Student: What is the starting design, and how does it sit? The target is the divalent-cation tolerance protein CutA from Planctomycetes bacterium K23_9: MISMPDTSHDNQLVICMTTTSSLADAQSIAKTLLDLSLAACIQIDGPIQSHYRWDGATHCDDEYRLMIKTVAVSWLRLKECIQKIYPYEEPEIILVPVRDSTSGYRDWVISQTNDGT

The binder is a 93-residue minibinder: QTLYELIQALSPEDQAEHREIMDRLIARAAKRDGISSAEARAQLKEEPQLYFPYLLFAYDELYERKARRAGGGSSSSSGPLSEEQRERLYRQQ

The two are predicted to dock like this:
Amino acid sequence: MISMPDTSHDNQLVICMTTTSSLADAQSIAKTLLDLSLAACIQIDGPIQSHYRWDGATHCDDEYRLMIKTVAVSWLRLKECIQKIYPYEEPEIILVPVRDSTSGYRDWVISQTNDGT
Amino acid sequence: QTLYELIQALSPEDQAEHREIMDRLIARAAKRDGISSAEARAQLKEEPQLYFPYLLFAYDELYERKARRAGGGSSSSSGPLSEEQRERLYRQQ
């Protein structure tokens, strides 16, 4: 049985990974997430090659990968923001928990995502 | 039902508070970008896919504030939108 987490779970550092087909889309996501304090840092990598099979065929696309550093409590709003800015029918958006980090980095991420209103 | 319709269905007091939250978000973004609040608002309105996240964020914040004000109260606690309602909203353009 998993009890409701205390506030430390809400502040667990996480990485959201997603991809876009253009640098402009990645940049728009990054700016909006920072403006709304839904993430502390977004690193954009690319172009990368994405190889996959779909509908019986093999594809290779150039894409841009976003590595989004944030906290667990922001995940729902962050996911929805990405989906709205970049509406694919089945978007590749995944969440990766961060097992550990330096404390200064974790504290900084928390400070950038807990802006209060 | 669209997000704009949901906002229009709020009480006048809640609509005013939603506008206050939006004004604060836009002013903060404008300061970070080194432009006026009027310019930032105009740029966002020209790109509805970027503006919608601000509107929804402010809607969520409004209800979080309302929940805090009703901390031990008896008022309706109709919280934030359900996941299904949210999914319908972000699929609309």

Tutor: Every structure and outcome here is a computed prediction, not a measurement. The binder's helix 4 lays P53, Y54 and F57 against the target's L36, L38 and C81. Helix 2 reaches the target's K31, D35, L36 and D115, while helix 5 meets E80, Q83 and K84. Mutations are always in the binder, and each round is compared with the baseline, the best design so far.

Student: Where does R86->Q/Q92->F stand against the baseline?

Tutor: Behind it, as predicted. R86 in helix 5 gives up its salt bridge to the target's E80. Loop residue 92 trades a backbone hydrogen bond with the target's K84 for packing on E80 and Q83, which apparently doesn't cover the losses.

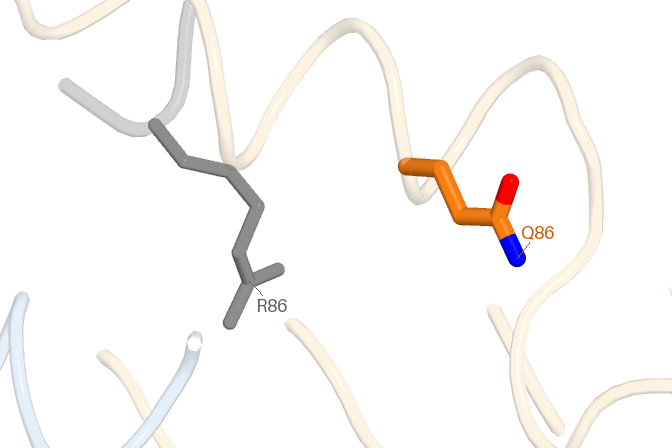
R86->Q, with the old binder laid onto the new pose, the old side chain gray, the new one orange, and no target residue (otherwise blue) near enough to draw. Throughout, dashed lines are the polar contacts of just the one model drawn; the text counts only contacts that most of the models share.

Student: Would A29->R/Q92->I hurt the binder's grip?

Tutor: Yes, it is expected to weaken binding. Position 29 in helix 2 goes from grazing the target's D35 to forming a salt bridge with it, but I92 loses the backbone bond to K84. Both rounds disturb that bond, so it may matter, though neither isolates it.

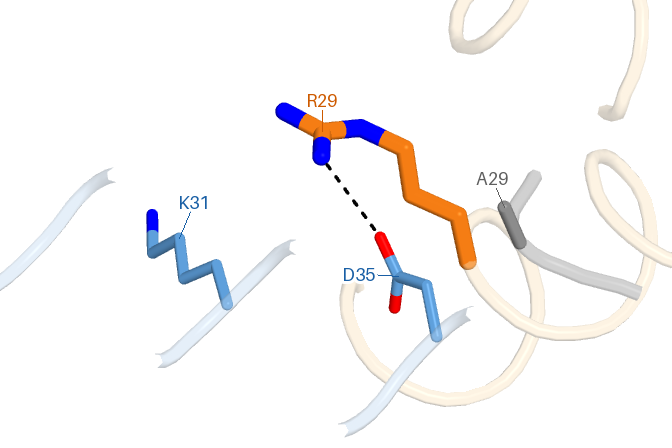
A29->R beside the target's K31 and D35.

Student: What's the predicted effect of D33->Y/F57->M?

Tutor: Strongly negative, and the binder finds no reliable placement. D33 had a salt bridge with the target's K31, though it also sat near the like-charged D35. F57 rested on the target's L36 and L38, where flexible methionine may be a poor substitute for a broad ring.

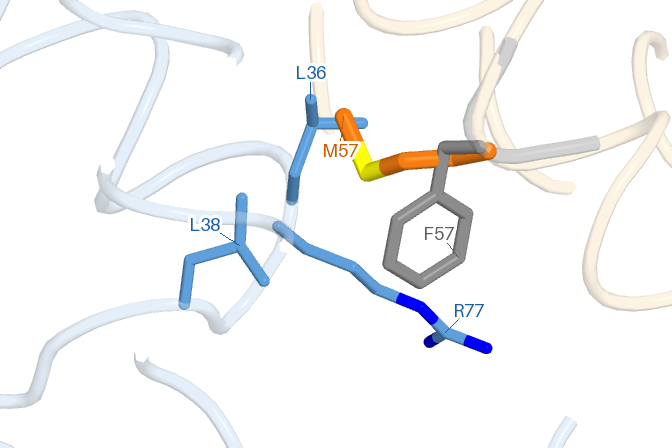
F57->M, overlaid on the earlier pose, with the target's L36, L38 and R77.

Student: How does F57->V/Y90->R compare?

Tutor: Far behind in the prediction, with no trustworthy pose. Valine is probably too short to reach the target's leucines. Y90 in helix 5 had packed on the target's E80 and Q83 and hydrogen-bonded to Q83, so either mutation could be responsible.

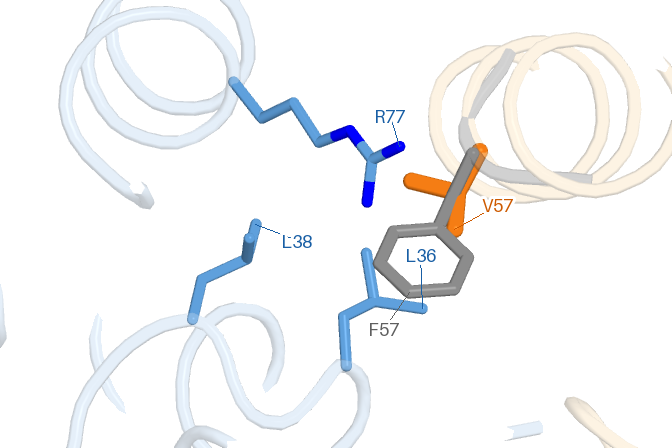
F57->V, superposed on the earlier pose, near the target's L36, L38 and R77.

Student: Would F57->V/R65->A weaken the grip?

Tutor: Yes, severely, by prediction, and the pose is again uncertain. The binder's R65 had no lasting target contact, so suspicion falls mainly on the missing F57 ring.

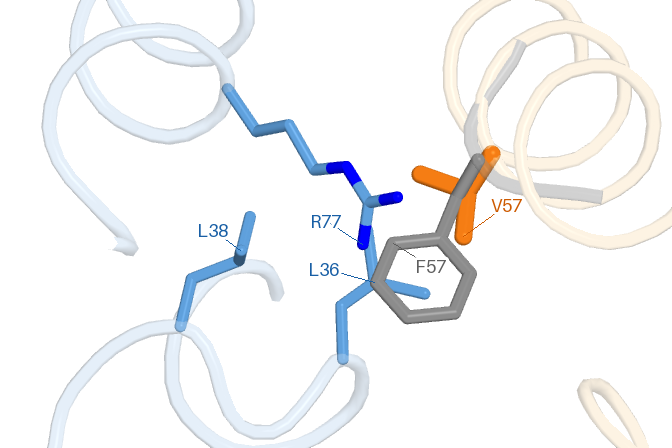
F57->V, placed on the earlier pose, with the target's L36, L38 and R77.

Student: What does Q49->L/Y54->V do to binding?

Tutor: The computed effect is very negative, with no dependable pose. Q49 had lain against the target's I85, while Y54 covered L36 and hydrogen-bonded to D35. Valine offers neither that reach nor a hydroxyl, and both β-branched valine and the new leucine may fit differently within helix 4.

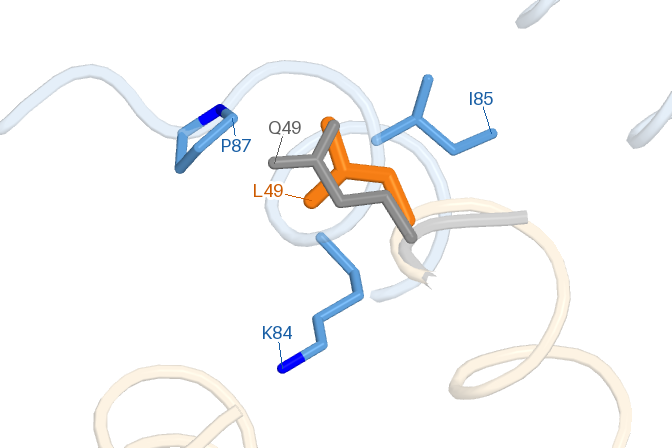
Q49->L, overlaid on the earlier pose, near the target's K84, I85 and P87.

Student: Where does F52->W/E61->R land?

Tutor: Ahead, as modelled, so it becomes the baseline. In helix 4, W52 keeps the old ring's contact with the target's K84. E61 only leaned on the target's T117, whereas R61 also hydrogen-bonds to its side chain and backbone and forms a salt bridge with D115. A positive charge plausibly suits this acidic tail, although tryptophan may contribute too.

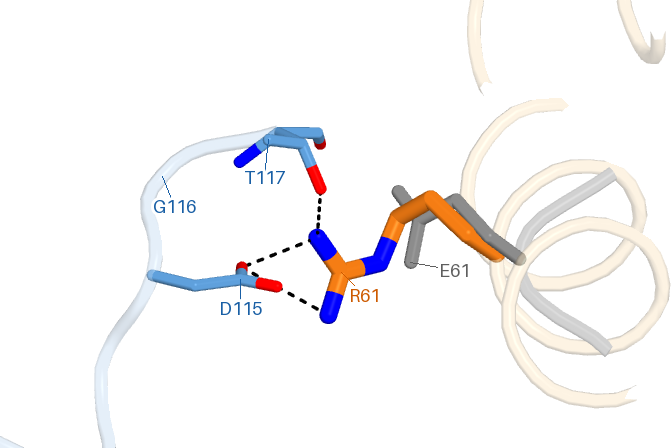
E61->R with the target's D115, G116 and T117.

Student: Would W52->A/F57->V/Y90->R hurt?

Tutor: Yes, predicted binding falls sharply and no clear pose emerges. Three aromatics go at once: W52 from the target's K84, Y90 from E80 and Q83, and F57 from a patch now spanning L36, L38, R77 and D115. Their shares can't be separated.

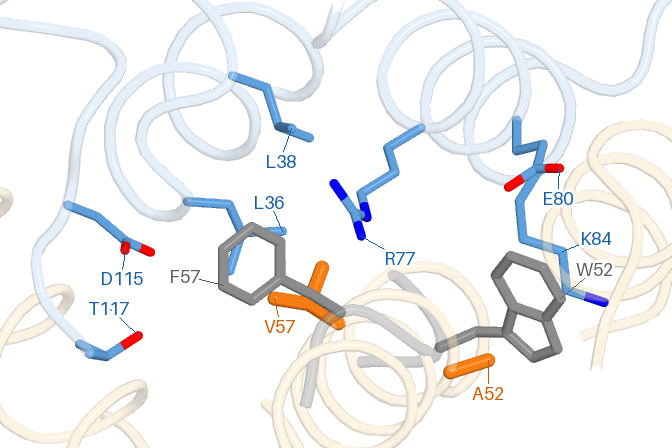
F57->V and W52->A, laid onto the earlier pose, with target residues including L36, L38, E80 and K84.

Student: And the effect of K31->Q/S82->T/Y90->R?

Tutor: Positive, in the prediction, and all three carry forward. The binder's positions 31 and 82 make no lasting target contact before or after. R90 gives up tyrosine's E80 contact and Q83 hydrogen bond, but lies along the target's Q83 and K84 and bonds to K84 through the backbone. F57 also loses touch with the target's R77. These contacts don't clearly explain the gain, but R90 is evidently tolerated, which points to the other mutations in its earlier rounds.

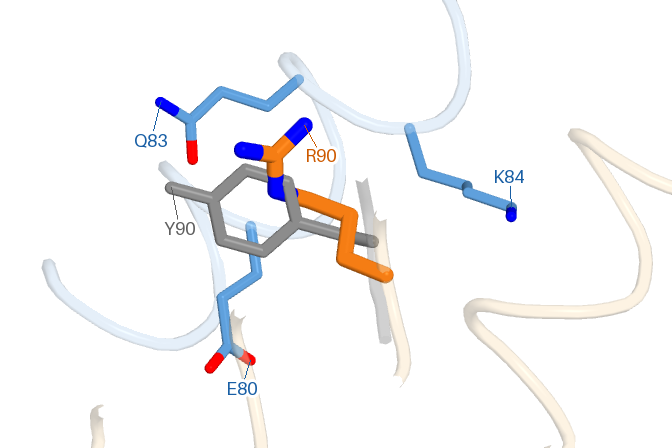
Y90->R with the target's E80, Q83 and K84.

Student: Where does Y54->F/S75->G stand?

Tutor: About level in predicted binding, so the baseline stays. F54 loses the hydrogen bond to the target's D35 but still packs on D35 and L36. The binder's R28 also drops its bond to the D35 backbone, and loop position 75 has no steady contact either way. The ring at 54 seems to matter more than the hydroxyl.

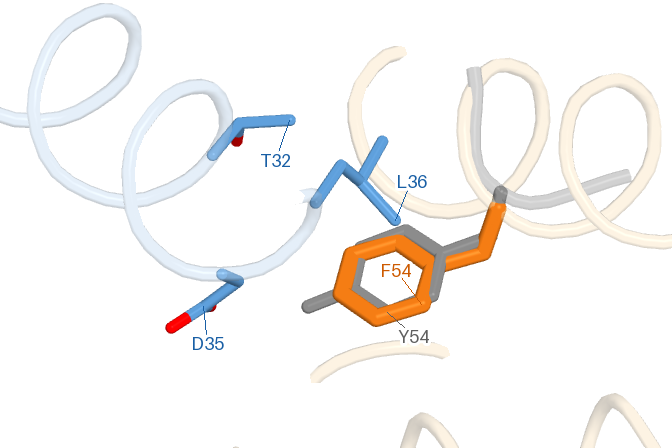
Y54->F with the target's T32, D35 and L36.

Student: Would E64->A/R86->K cost any grip?

Tutor: Yes, a great deal is the expectation, with no reliable pose. Alanine removes the binder's salt bridge from E64 to the target's R77. Lysine keeps the charge at 86, but it is shorter than arginine and may pair less well with the target's E80. Either could matter.

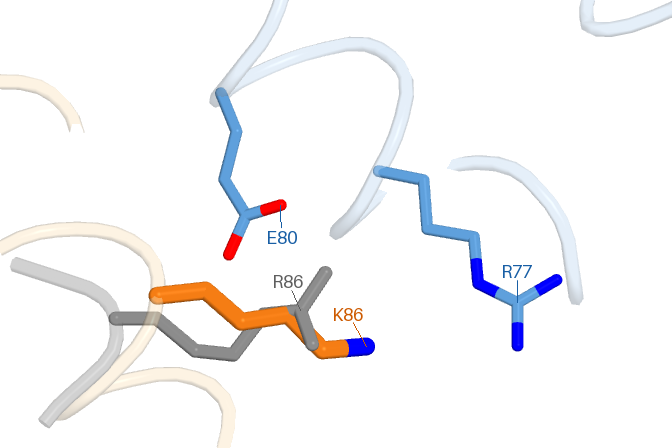
R86->K, set on the earlier pose, with the target's R77 and E80.

Student: What's the effect of P53->L/F57->L/R90->Q?

Tutor: Heavily negative, as computed, and the placement is unresolved. P53 had nestled against the target's T32 and C81, F57 against L36 and L38, and R90 along Q83 and K84. Leucine may crowd the first spot and underfill the second, but three simultaneous mutations leave that uncertain.

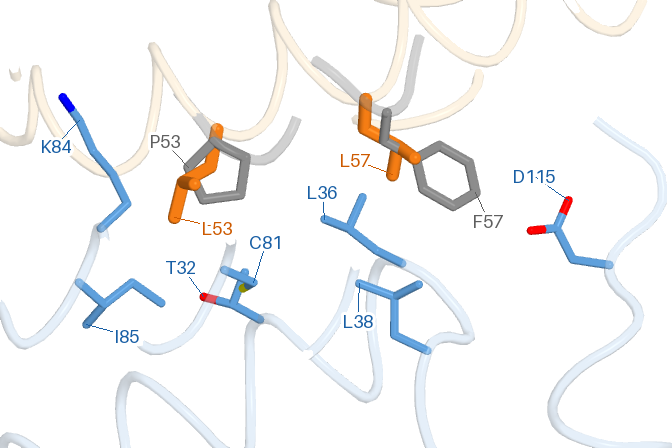
P53->L and F57->L, overlaid on the earlier pose, with target residues including T32, L36, L38 and C81.

Student: How does A29->V/E47->K rank?

Tutor: Ahead in the prediction, making it the new baseline. V29 only brushes the target's D35, where alanine had packed, and loop position 47 makes no steady contact before or after. Elsewhere, P53 gains the target's I85 and Y54 gains T32, while D33 loses its bridge to the target's K31. Helix 4 may be seating better, but the mutated residues' own contacts don't explain the gain.

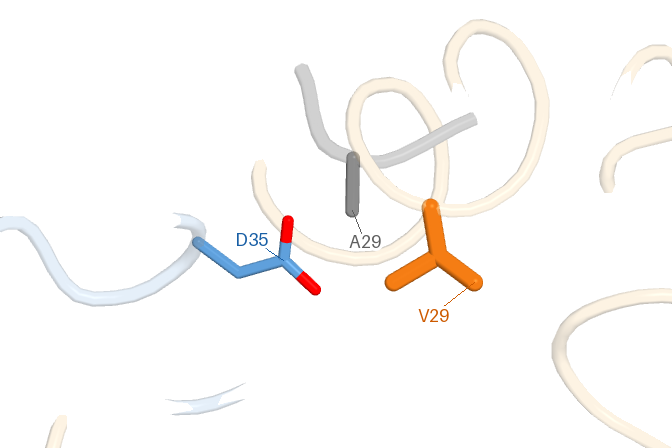
A29->V beside the target's D35.

Student: Would P53->Y/Y54->I loosen the hold?

Tutor: Yes, modelled binding is much weaker. Y53 spreads over the target's L36, L38, E80, C81 and K84 and bonds to the R77 backbone, but abandons proline's contacts with T32 and I85. I54 keeps only L36, losing T32 and D35. The binder's L25 also leaves L36, and R28 and R32 lose their bonds to the target's backbone. Despite some new contacts, the bulky ring may be shifting the whole fit.

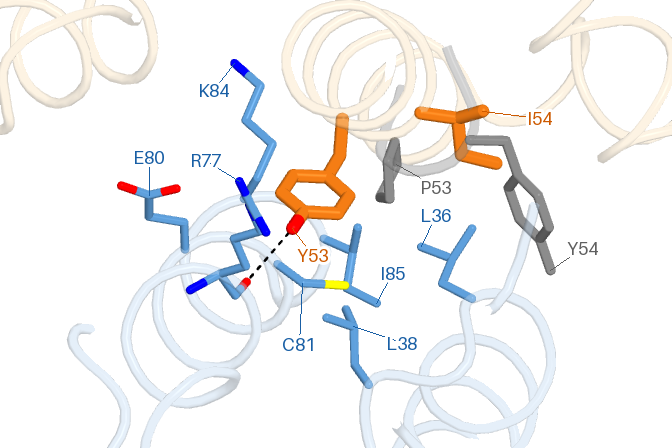
P53->Y and Y54->I with target residues including L36, L38, C81 and K84.

Student: What effect does L25->R/R61->Y have?

Tutor: A large negative one is predicted. R25 in helix 2 still touches the target's L36, and adds hydrogen bonds to S37 and the D35 backbone, plus a salt bridge with D115. But Y61 merely rests on the target's G116 and T117, without arginine's bridge and hydrogen bonds, and the binder's R28 and R32 again lose their bonds to the target's backbone. Reaching D115 from another position apparently doesn't compensate.

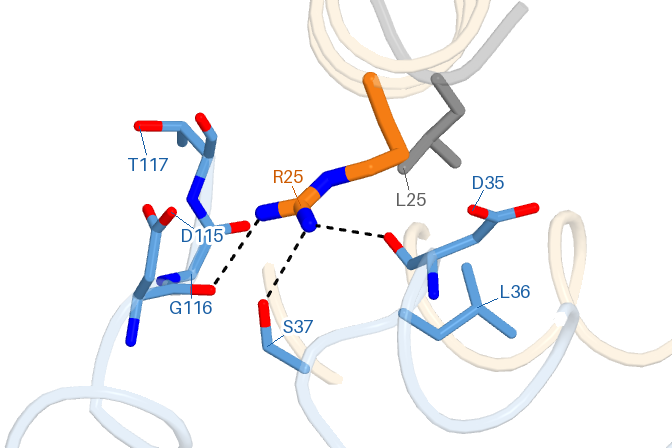
L25->R with target residues including D35, L36, S37 and D115.

Student: Where does R28->Y/L56->Y stand?

Tutor: Far behind, by prediction, with no convincing pose. The binder's R28 had bonded to the target's D35 backbone and formed a salt bridge with D115, which neutral tyrosine cannot do. L56 only grazed the target's E80, and a larger ring there may crowd the interface.

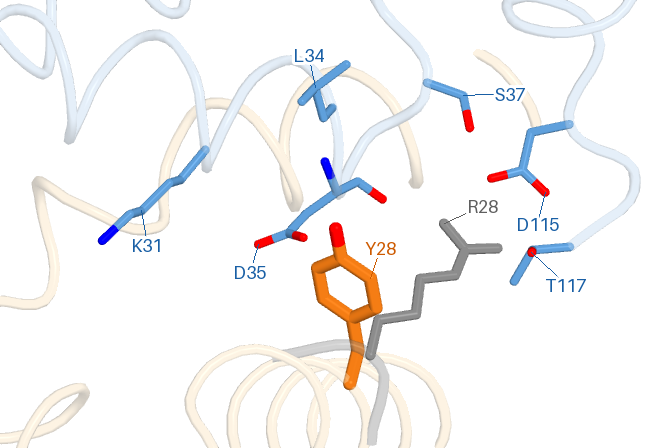
R28->Y, laid onto the earlier pose, with target residues including D35, S37 and D115.

Student: Which design is best overall?

Tutor: The one carrying A29->V/K31->Q/E47->K/F52->W/E61->R/S82->T/Y90->R. Its predicted binding is far better than the start's, and its modelled interface is confident: QTLYELIQALSPEDQAEHREIMDRLIARVAQRDGISSAEARAQLKEKPQLYWPYLLFAYDRLYERKARRAGGGSSSSSGPLTEEQRERLRRQQ

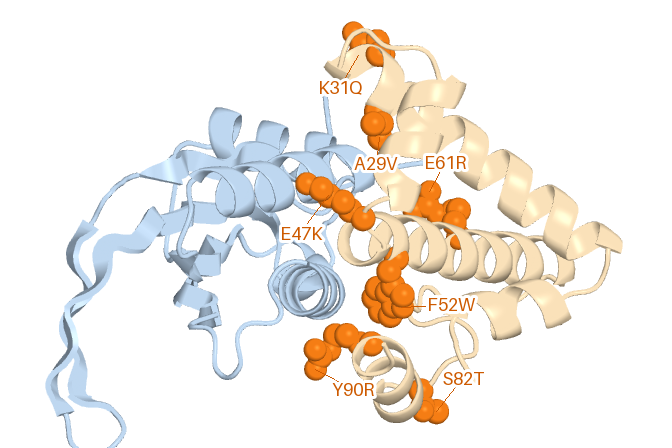
The whole final complex, with the target pale blue, the binder pale orange and the side chains that differ from the start as orange spheres.

Student: So what does this target want from a binder?

Tutor: The predictions favor a close-fitting core on helix 4. That means compact P53 against the target's T32, C81 and I85, an aromatic ring at 54 over D35 and L36, and phenylalanine at 57 on L36. Tyrosine and phenylalanine both seem to serve at 54. The binder's L25, L50 and W52 extend the packing to the target's L36, I85 and K84, respectively.

Around that core, they favor arginines facing the target's acidic groups: R28 and R61 at D115, R32 at D35, and R86 at E80. The binder's E83 pairs with the target's R77, while R90 and Q92 hold K84 through backbone bonds.

They disfavor smaller or non-aromatic residues at 54 and 57, bulk at 53, and replacing the arginines at 28, 61 or 86. Because mutations came in groups, these preferences are inferences, with the case for F57 the most consistent. A new salt bridge is no guarantee of better predicted binding when established contacts are lost along the way.